Changes to a nanobody against a polyketide cyclase

The target was a polyketide cyclase from the bacterial family Intrasporangiaceae, or possibly one domain of it. The site lay mostly on beta strands, with neighboring loops and a stretch of helix, and mixed aromatic side chains with charged ones.

Target sequence: MFTLTRESALPPAELWQRLAALGDHADSVPLTTTIADPGAPAPGWRFTARTALGPLRFDDSMFVEEWEPPRRWRVRKTGFLKGWAEAVVTPTAGGSRLTWTEELWFELPGLTGVTRRVGDVLGPLIFGPVVNRLARADR

Starting nanobody (VHH) sequence: EVQLVESGGGQVETGGSLRLSCQASGSEWRGMTQAWFRQRPGKEREFVATITIWYSPQTYGSSVKGRFTISRDNAKSTVYLQMNSLKPEDTAVYYCYAITQDYESWGQGTQVTVSS

Computed backbone of the complex, before any changes:
């Protein structure tokens, strides 16, 4: 697993509002849209980040495990890409702190452990820009 | 598509134990992520536990960690929830949940009642 921590000048409630908009997190990912259940996020609420190039399609399907506004959520990845992600908001003297923790793997017999280790190395590079955008106060 | 049948609910005293079972039937049992959720009286649904089929990191909600254990018997297509050290606040309807890329399924729920 990997952890990304970012300090933010945003008040904790404002950072939480950005994190709670689960459908918007893929805005910085090329060719990717979000497909979501109706209503607001809650335990069992599903969403999918769909990346498509012509007939080629990759779905990162998830459901909400835990929903603890205004400070924390946790989602479970259930498609071919397995794993989980957790976001925690902590108040600080300068605003707030975003702690993003994630673990990823593919369901490949004999190779699941290897893909998990690759996710630990590449995950920060892929999710770093997403977490940075969520934490930035200048928007 | 998968059908889920829960069993093992009932009434138990504080400090007691129960084991819930969730038997899956249908096409793609082996590729599923399975979980337990519960709904306590007057509360919204909450997460209890998750298990995955090929990599076995069990995950637990904070209120049940250390007391509940999720497990799977692939030969029987069954997921279990062992509930130990039960408290009155564990009183809820417990739902089995299964999901793949294309499908999700909920069980009908089983009542657990923990008496003082």
């Amino acid at each position: 697993m990997f952890t990304l921590t970012r300090e933010s000048a945003l008040p904790p409630a404002e950072l939480w509002q950005r994190l709670a908009a689960l459908g918007d997190h893929a805005d910085s990912v090329p060719l990717t849209t979000t497909i979501a259940d109706p209503g607001a996020p809650a335990p069992g609420w599903r969403f999918t980040a769909r990346t498509a190039l012509g007939p080629l399609r990759f779905d990162d399907s998830m459901f909400v495990e835990e929903w603890e506004p205004p400070r924390r959520w946790r989602v479970r990845k259930t498609g071919f890409l397995k794993g989980w992600a957790e976001a925690v908001v902590t108040p600080t003297a300068g605003g707030s702190r975003l702690t993003w923790t994630e673990e990823l793997w593919f369901e490949l017999p004999g190779l699941t452990g290897v893909t998990r280790r690759v996710g630990d190395v590449l995950g920060p590079l892929i999710f770093g820009p997403v977490v940075n955008r969520l934490a930035r106060a200048d928007r | 598509e998968v059908q889920l049948v829960e069993s093992g609910g009932g009434q138990v005293e504080t400090g007691g134990s129960l084991r819930l079972s969730c038997q899956a039937s249908g096409s793609e049992w082996r590729g599923m992520t399975q979980a337990w959720f519960r709904q306590r009286p007057g509360k919204e649904r909450e997460f209890v536990a998750t298990i995955t089929i090929w990599y076995s990191p069990q995950t637990y909600g904070s209120s049940v960690k250390g007391r509940f254990t999720i497990s799977r018997d692939n030969a029987k297509s069954t997921v279990y929830l062992q509930m130990n050290s039960l408290k009155p606040e564990d009183t809820a309807v417990y739902y089995c949940y299964a999901i793949t890329q294309d499908y999700e399924s909920w069980g009908q729920g089983t009542q657990v009642t923990v008496s003082s």

All structures and binding outcomes here were computational estimates, and none was measured. Residues were numbered sequentially along each chain rather than by an antibody scheme.

In the starting model, Thr33 of CDR1 rested on target Thr78. CDR2 reached target Glu65, Arg76 and the surface around Trp105, while CDR3 covered target Arg46, Phe63 and Thr78. Framework residues also took part. Each design below made one change to the best nanobody so far, called the current lead.

Changing threonine 59 to glutamate gave a design that scored far below the starting nanobody. In CDR2, Thr59 had formed a hydrogen bond with target Arg76. Glutamate can pair with arginine, but no reliable complex was predicted. The longer side chain may not have fitted, or its charge may have been unwelcome near target Glu65.

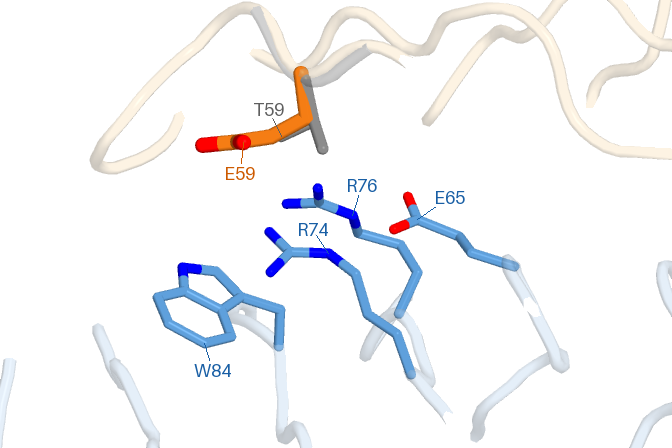
Threonine 59 (gray) to glutamate (orange), overlaid on the earlier pose, with target Glu65, Arg74, Arg76 and Trp84 in blue. Here and below, any dashes link polar atoms that lie close in one sampled model; the description keeps to bonds found in a majority of the models.

With tyrosine 55 to phenylalanine, also in CDR2, predicted affinity fell sharply. Tyr55 had lain against target Trp105, Thr112 and Arg116. Phenylalanine kept the ring and removed only the hydroxyl, yet the nanobody could no longer be placed with confidence. This suggested that the polar tip mattered, although the starting contacts did not show why.

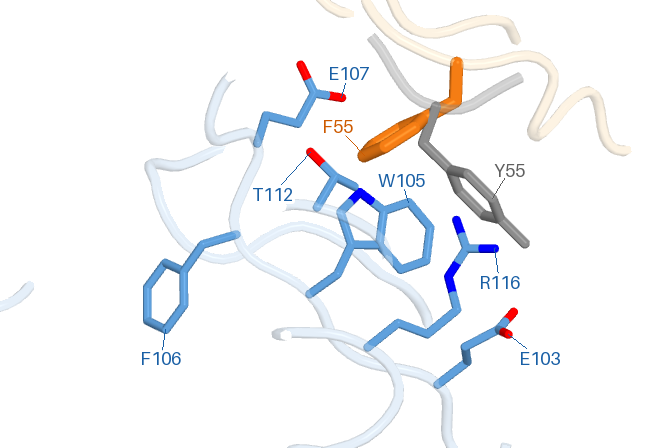
Tyrosine 55 to phenylalanine, with target Glu103, Trp105, Thr112 and Arg116.

The change of isoleucine 99 to phenylalanine in CDR3 was far inferior by the score. Ile99 had sat against target Phe63 and Thr78, whereas the new design had no dependable binding geometry. The larger, rigid ring may have been hard to accommodate there.

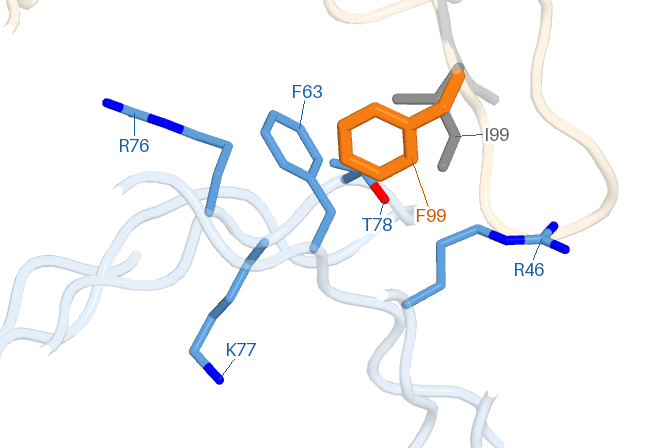
Isoleucine 99 to phenylalanine, overlaid on the earlier pose, beside target Arg46, Phe63 and Thr78.

In CDR1, threonine 33 to asparagine made the modelled interaction much weaker. Thr33 had touched target Thr78, and the prediction for Asn33 was too uncertain to assign contacts. An amide was plausibly a poor substitute for the compact, partly nonpolar surface of threonine.

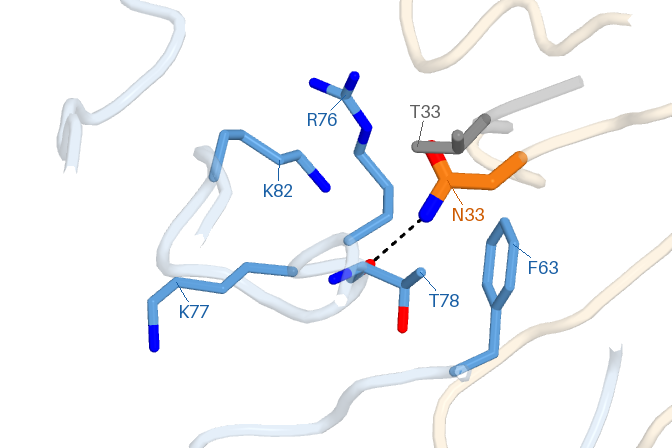
Threonine 33 to asparagine, near target Phe63, Arg76 and Thr78.

Threonine 59 to valine was predicted to diminish binding greatly. Valine has nearly the shape of threonine but lacks its hydroxyl, so its side chain could not form a hydrogen bond with target Arg76. No trustworthy complex emerged. Taken with the glutamate result, this pointed to a need for a small polar group.

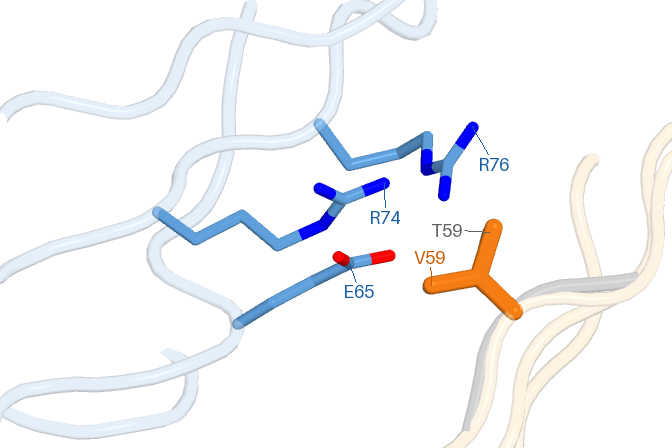
Threonine 59 to valine, overlaid on the earlier pose, with target Glu65, Arg74 and Arg76.

The design carrying tyrosine 55 to aspartate scored below the current lead. A short acid replaced the ring that had covered target Trp105, Thr112 and Arg116, and the binding mode became uncertain. The loss was smaller than with phenylalanine. Attraction to target Arg116 might have compensated in part, but no reliable structure supported that idea.

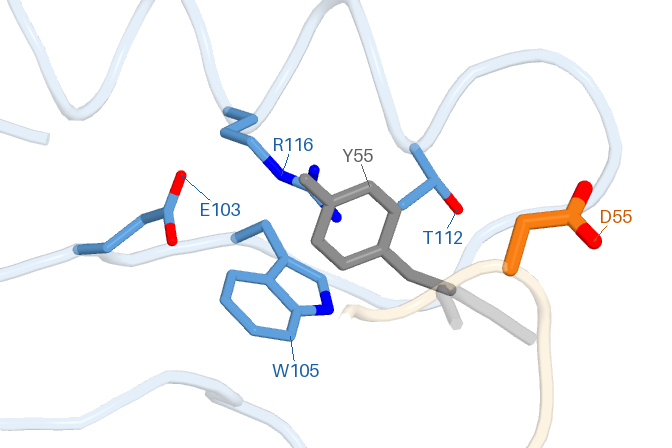
Tyrosine 55 to aspartate, among target Glu103, Trp105, Thr112 and Arg116.

Proline 57 to glutamate left predicted affinity about the same. Pro57 of CDR2 had leaned on target Trp105. Glu57 kept that contact and added a salt bridge to target Arg76, but also came close to the negative charge of target Glu103. Elsewhere, nanobody Trp54 met target Pro109 and nanobody Gln101 met target Gly79. Repulsion may have offset these gains, and the change was not kept.

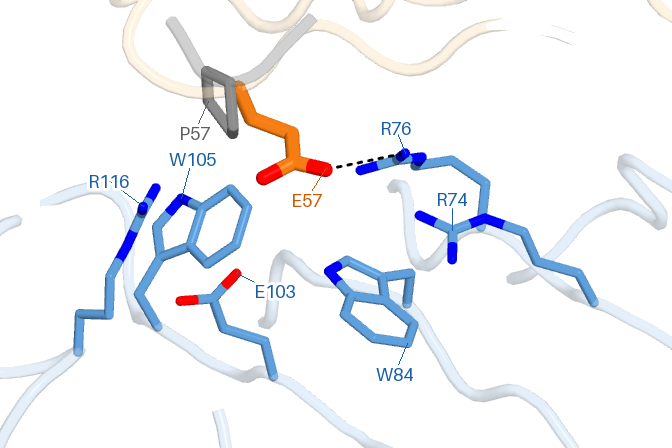
Proline 57 to glutamate, with target Arg76, Glu103 and Trp105.

After tyrosine 55 to serine, the modelled interaction became far weaker. Serine offered a hydroxyl but little surface to lay against target Trp105, Thr112 and Arg116, and the nanobody found no convincing placement. A hydroxyl close to the backbone apparently could not stand in for one at the end of a ring.

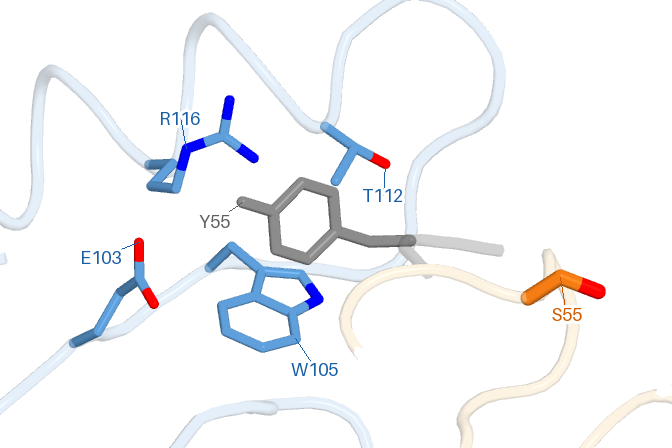
Tyrosine 55 to serine, overlaid on the earlier pose, near target Glu103, Trp105 and Arg116.

Isoleucine 99 to leucine scored far below the current lead. Leucine matches isoleucine in size and nonpolar character, yet the fit against target Phe63 and Thr78 gave way to an unreliable prediction. Bulk alone therefore could not explain the losses at this position, and the location of the branch probably mattered.

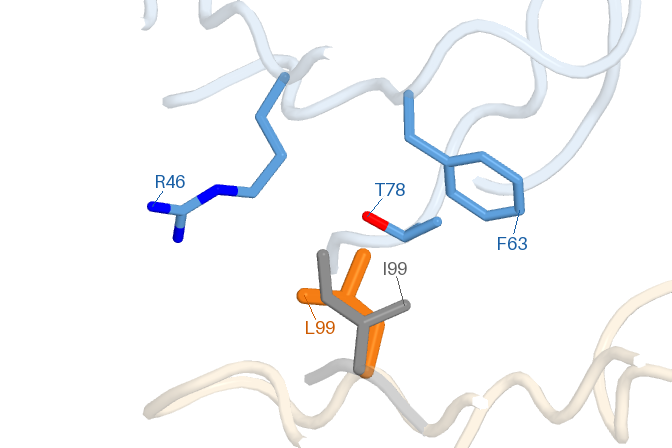
Isoleucine 99 to leucine, overlaid on the earlier pose, with target Arg46, Phe63 and Thr78.

With threonine 50 to tyrosine in CDR2, predicted affinity fell steeply. Thr50 had made a hydrogen bond to target Glu65 while resting against target Arg76. The new complex could not be modelled confidently, perhaps because the ring crowded this close polar contact. The starting nanobody remained the current lead.

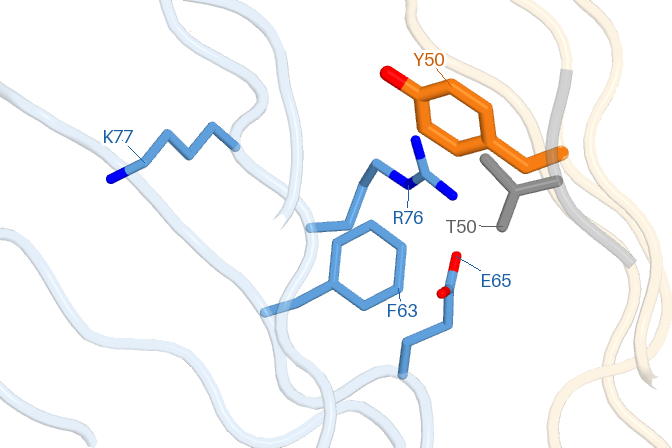
Threonine 50 to tyrosine, beside target Phe63, Glu65 and Arg76.

Tryptophan 54 to glycine was predicted to boost binding, and this design became the current lead. Trp54 of CDR2 had only grazed target Glu107, and Gly54 did the same, so contacts at this position did not explain the gain. Glycine allows backbone angles that other residues resist, which may have helped the loop settle.

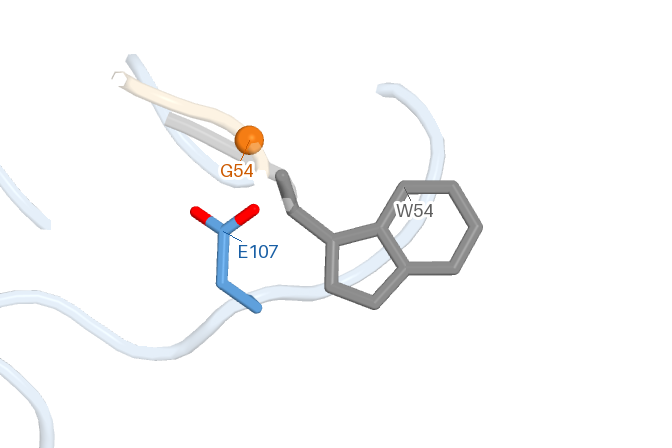
Tryptophan 54 to glycine, next to target Glu107.

On the Gly54 background, tyrosine 55 to threonine was far inferior by the score. In the current lead, Tyr55 formed a hydrogen bond with target Glu103 as well as touching target Trp105, Thr112 and Arg116. Threonine yielded no credible pose. Like the other replacements, it probably could not supply both the broad contact and the distant hydroxyl.

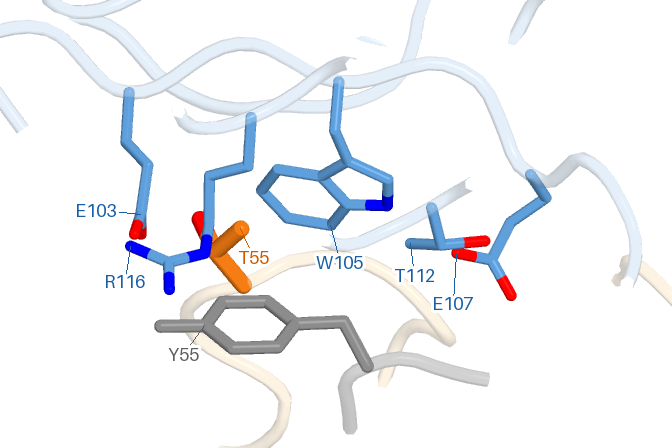
Tyrosine 55 to threonine, overlaid on the earlier pose, with target Glu103, Trp105 and Arg116.

Changing isoleucine 99 to aspartate made the modelled interaction much weaker. Asp99 still touched target Phe63 and Thr78 and gained a hydrogen bond to the latter. In CDR2, however, Thr50 lost its hydrogen bond to target Glu65 and its contact with target Arg76, while nanobody Thr59 traded a hydrogen bond to target Arg74 for one to target Glu65. That rearrangement, or the cost of an unpaired charge beside an aromatic ring, may have outweighed the local gain.

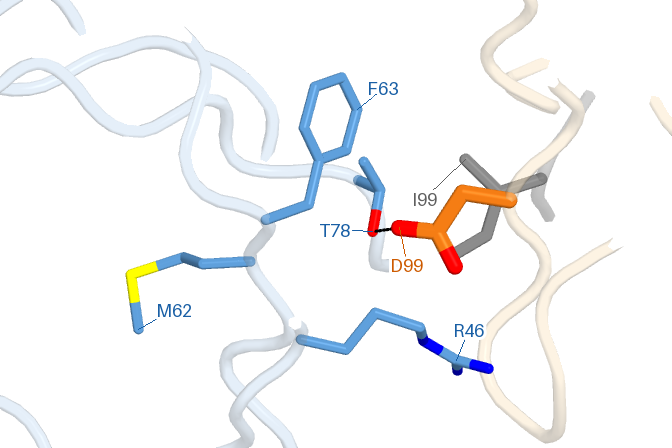
Isoleucine 99 to aspartate, with target Arg46, Met62, Phe63 and Thr78.

The design with threonine 33 to glutamine scored far below the current lead. Gln33 preserved the contact with target Thr78, but contacts elsewhere shifted. Nanobody Ile53 reached target Glu107, and nanobody Ser56 gained a hydrogen bond to target Glu103. Hydrogen bonds were lost between the nanobody Gly31 backbone and target Lys82, and between framework Arg45 and the target Pro43 backbone. Nanobody Pro57 also left target Trp105. As with asparagine, an amide seemed to fit less well than threonine.

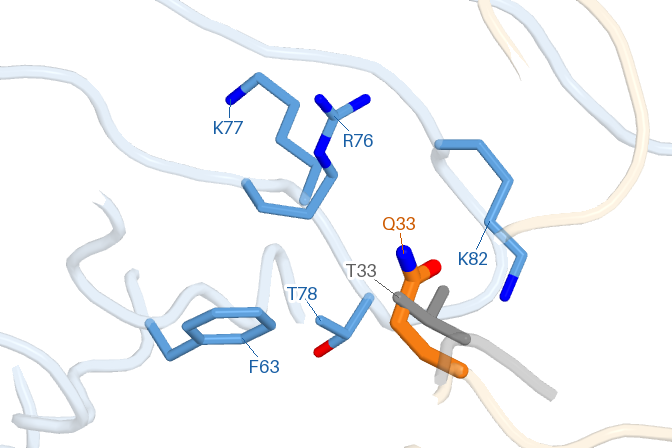
Threonine 33 to glutamine, near target Phe63, Thr78 and Lys82.

With glutamate 104 to asparagine in CDR3, predicted affinity rose, and the change joined Gly54 in the current lead. Glu104 had formed a salt bridge with target Arg46. Neutral Asn104 gave that up, stayed against the arginine and made a hydrogen bond to the backbone of target Gly44. Nanobody Thr33 and Ile53 gained contacts with target Phe63 and Glu107, respectively, and nanobody Ser56 bonded to target Glu103. Meanwhile nanobody Gly31 and Gln101 lost hydrogen bonds to target Lys82 and Phe80, and nanobody Pro57 left target Trp105. The salt bridge may have been worth little, since charged groups must shed water to pair.

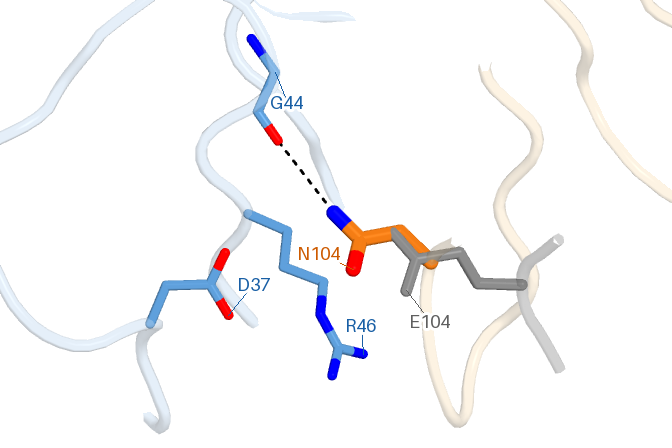
Glutamate 104 to asparagine, with target Asp37, Gly44 and Arg46.

Isoleucine 99 to aspartate, repeated with Asn104 in place, was superior by the score and was kept. Ile99 had touched target Arg46, Phe63 and Thr78. Asp99 retained those contacts, formed a hydrogen bond to target Thr78 and this time made a salt bridge with target Arg46. The backbones of nanobody Thr100 and Gln101 also bonded to that arginine, and Gln101 met target Asp59. Nanobody Ser56 lost its bond to target Glu103, and nanobody Tyr97 lost its hydrogen bond and packing with target Gly44. The two Asp99 designs differed only at position 104, so the reversal depended on that residue. Removing Glu104 probably freed target Arg46 to pair with the new acid.

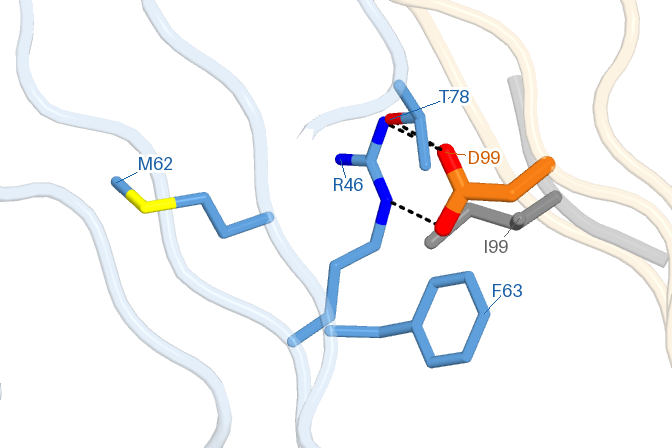
Isoleucine 99 to aspartate, beside target Arg46, Met62, Phe63 and Thr78.

The best design overall combined tryptophan 54 to glycine, glutamate 104 to asparagine and isoleucine 99 to aspartate. It scored far above the starting nanobody, and its interface was predicted with confidence.

Final nanobody sequence: EVQLVESGGGQVETGGSLRLSCQASGSEWRGMTQAWFRQRPGKEREFVATITIGYSPQTYGSSVKGRFTISRDNAKSTVYLQMNSLKPEDTAVYYCYADTQDYNSWGQGTQVTVSS

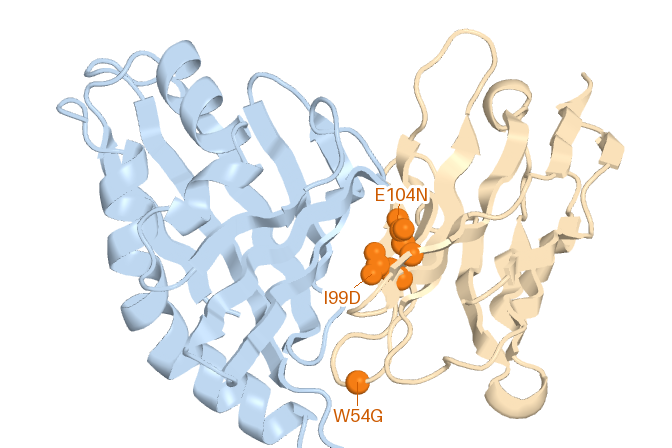
The final complex, with the target in pale blue, the nanobody in pale orange and the changed side chains as orange spheres.

Against this target, the predictions favored a CDR3 gathered around target Arg46, with Asp99 supplying the charge, the backbones of Thr100 and Gln101 supplying hydrogen bonds, and neutral Asn104 alongside. They favored compact threonines at nanobody position 33, against target Phe63, Arg76 and Thr78, and at positions 50 and 59, bonding to target Glu65 and Arg76, respectively. In CDR2 they also preferred glycine to tryptophan at 54 and tyrosine at 55, against target Glu103, Trp105 and Arg116, while 57 tolerated glutamate. Nanobody Phe37, Arg45, Phe47, Tyr97 and Trp106 completed the modelled interface around target Pro43, Gly44, Phe63, Glu65 and Glu66, but were never varied.

The predictions disfavored amides at nanobody position 33, tyrosine at 50, glutamate or valine at 59, and every replacement tried for Tyr55. While Glu104 was present, they also disfavored leucine, phenylalanine and aspartate at 99. An acid facing target Arg46 scored better at position 99 than at 104, and far worse when placed at both.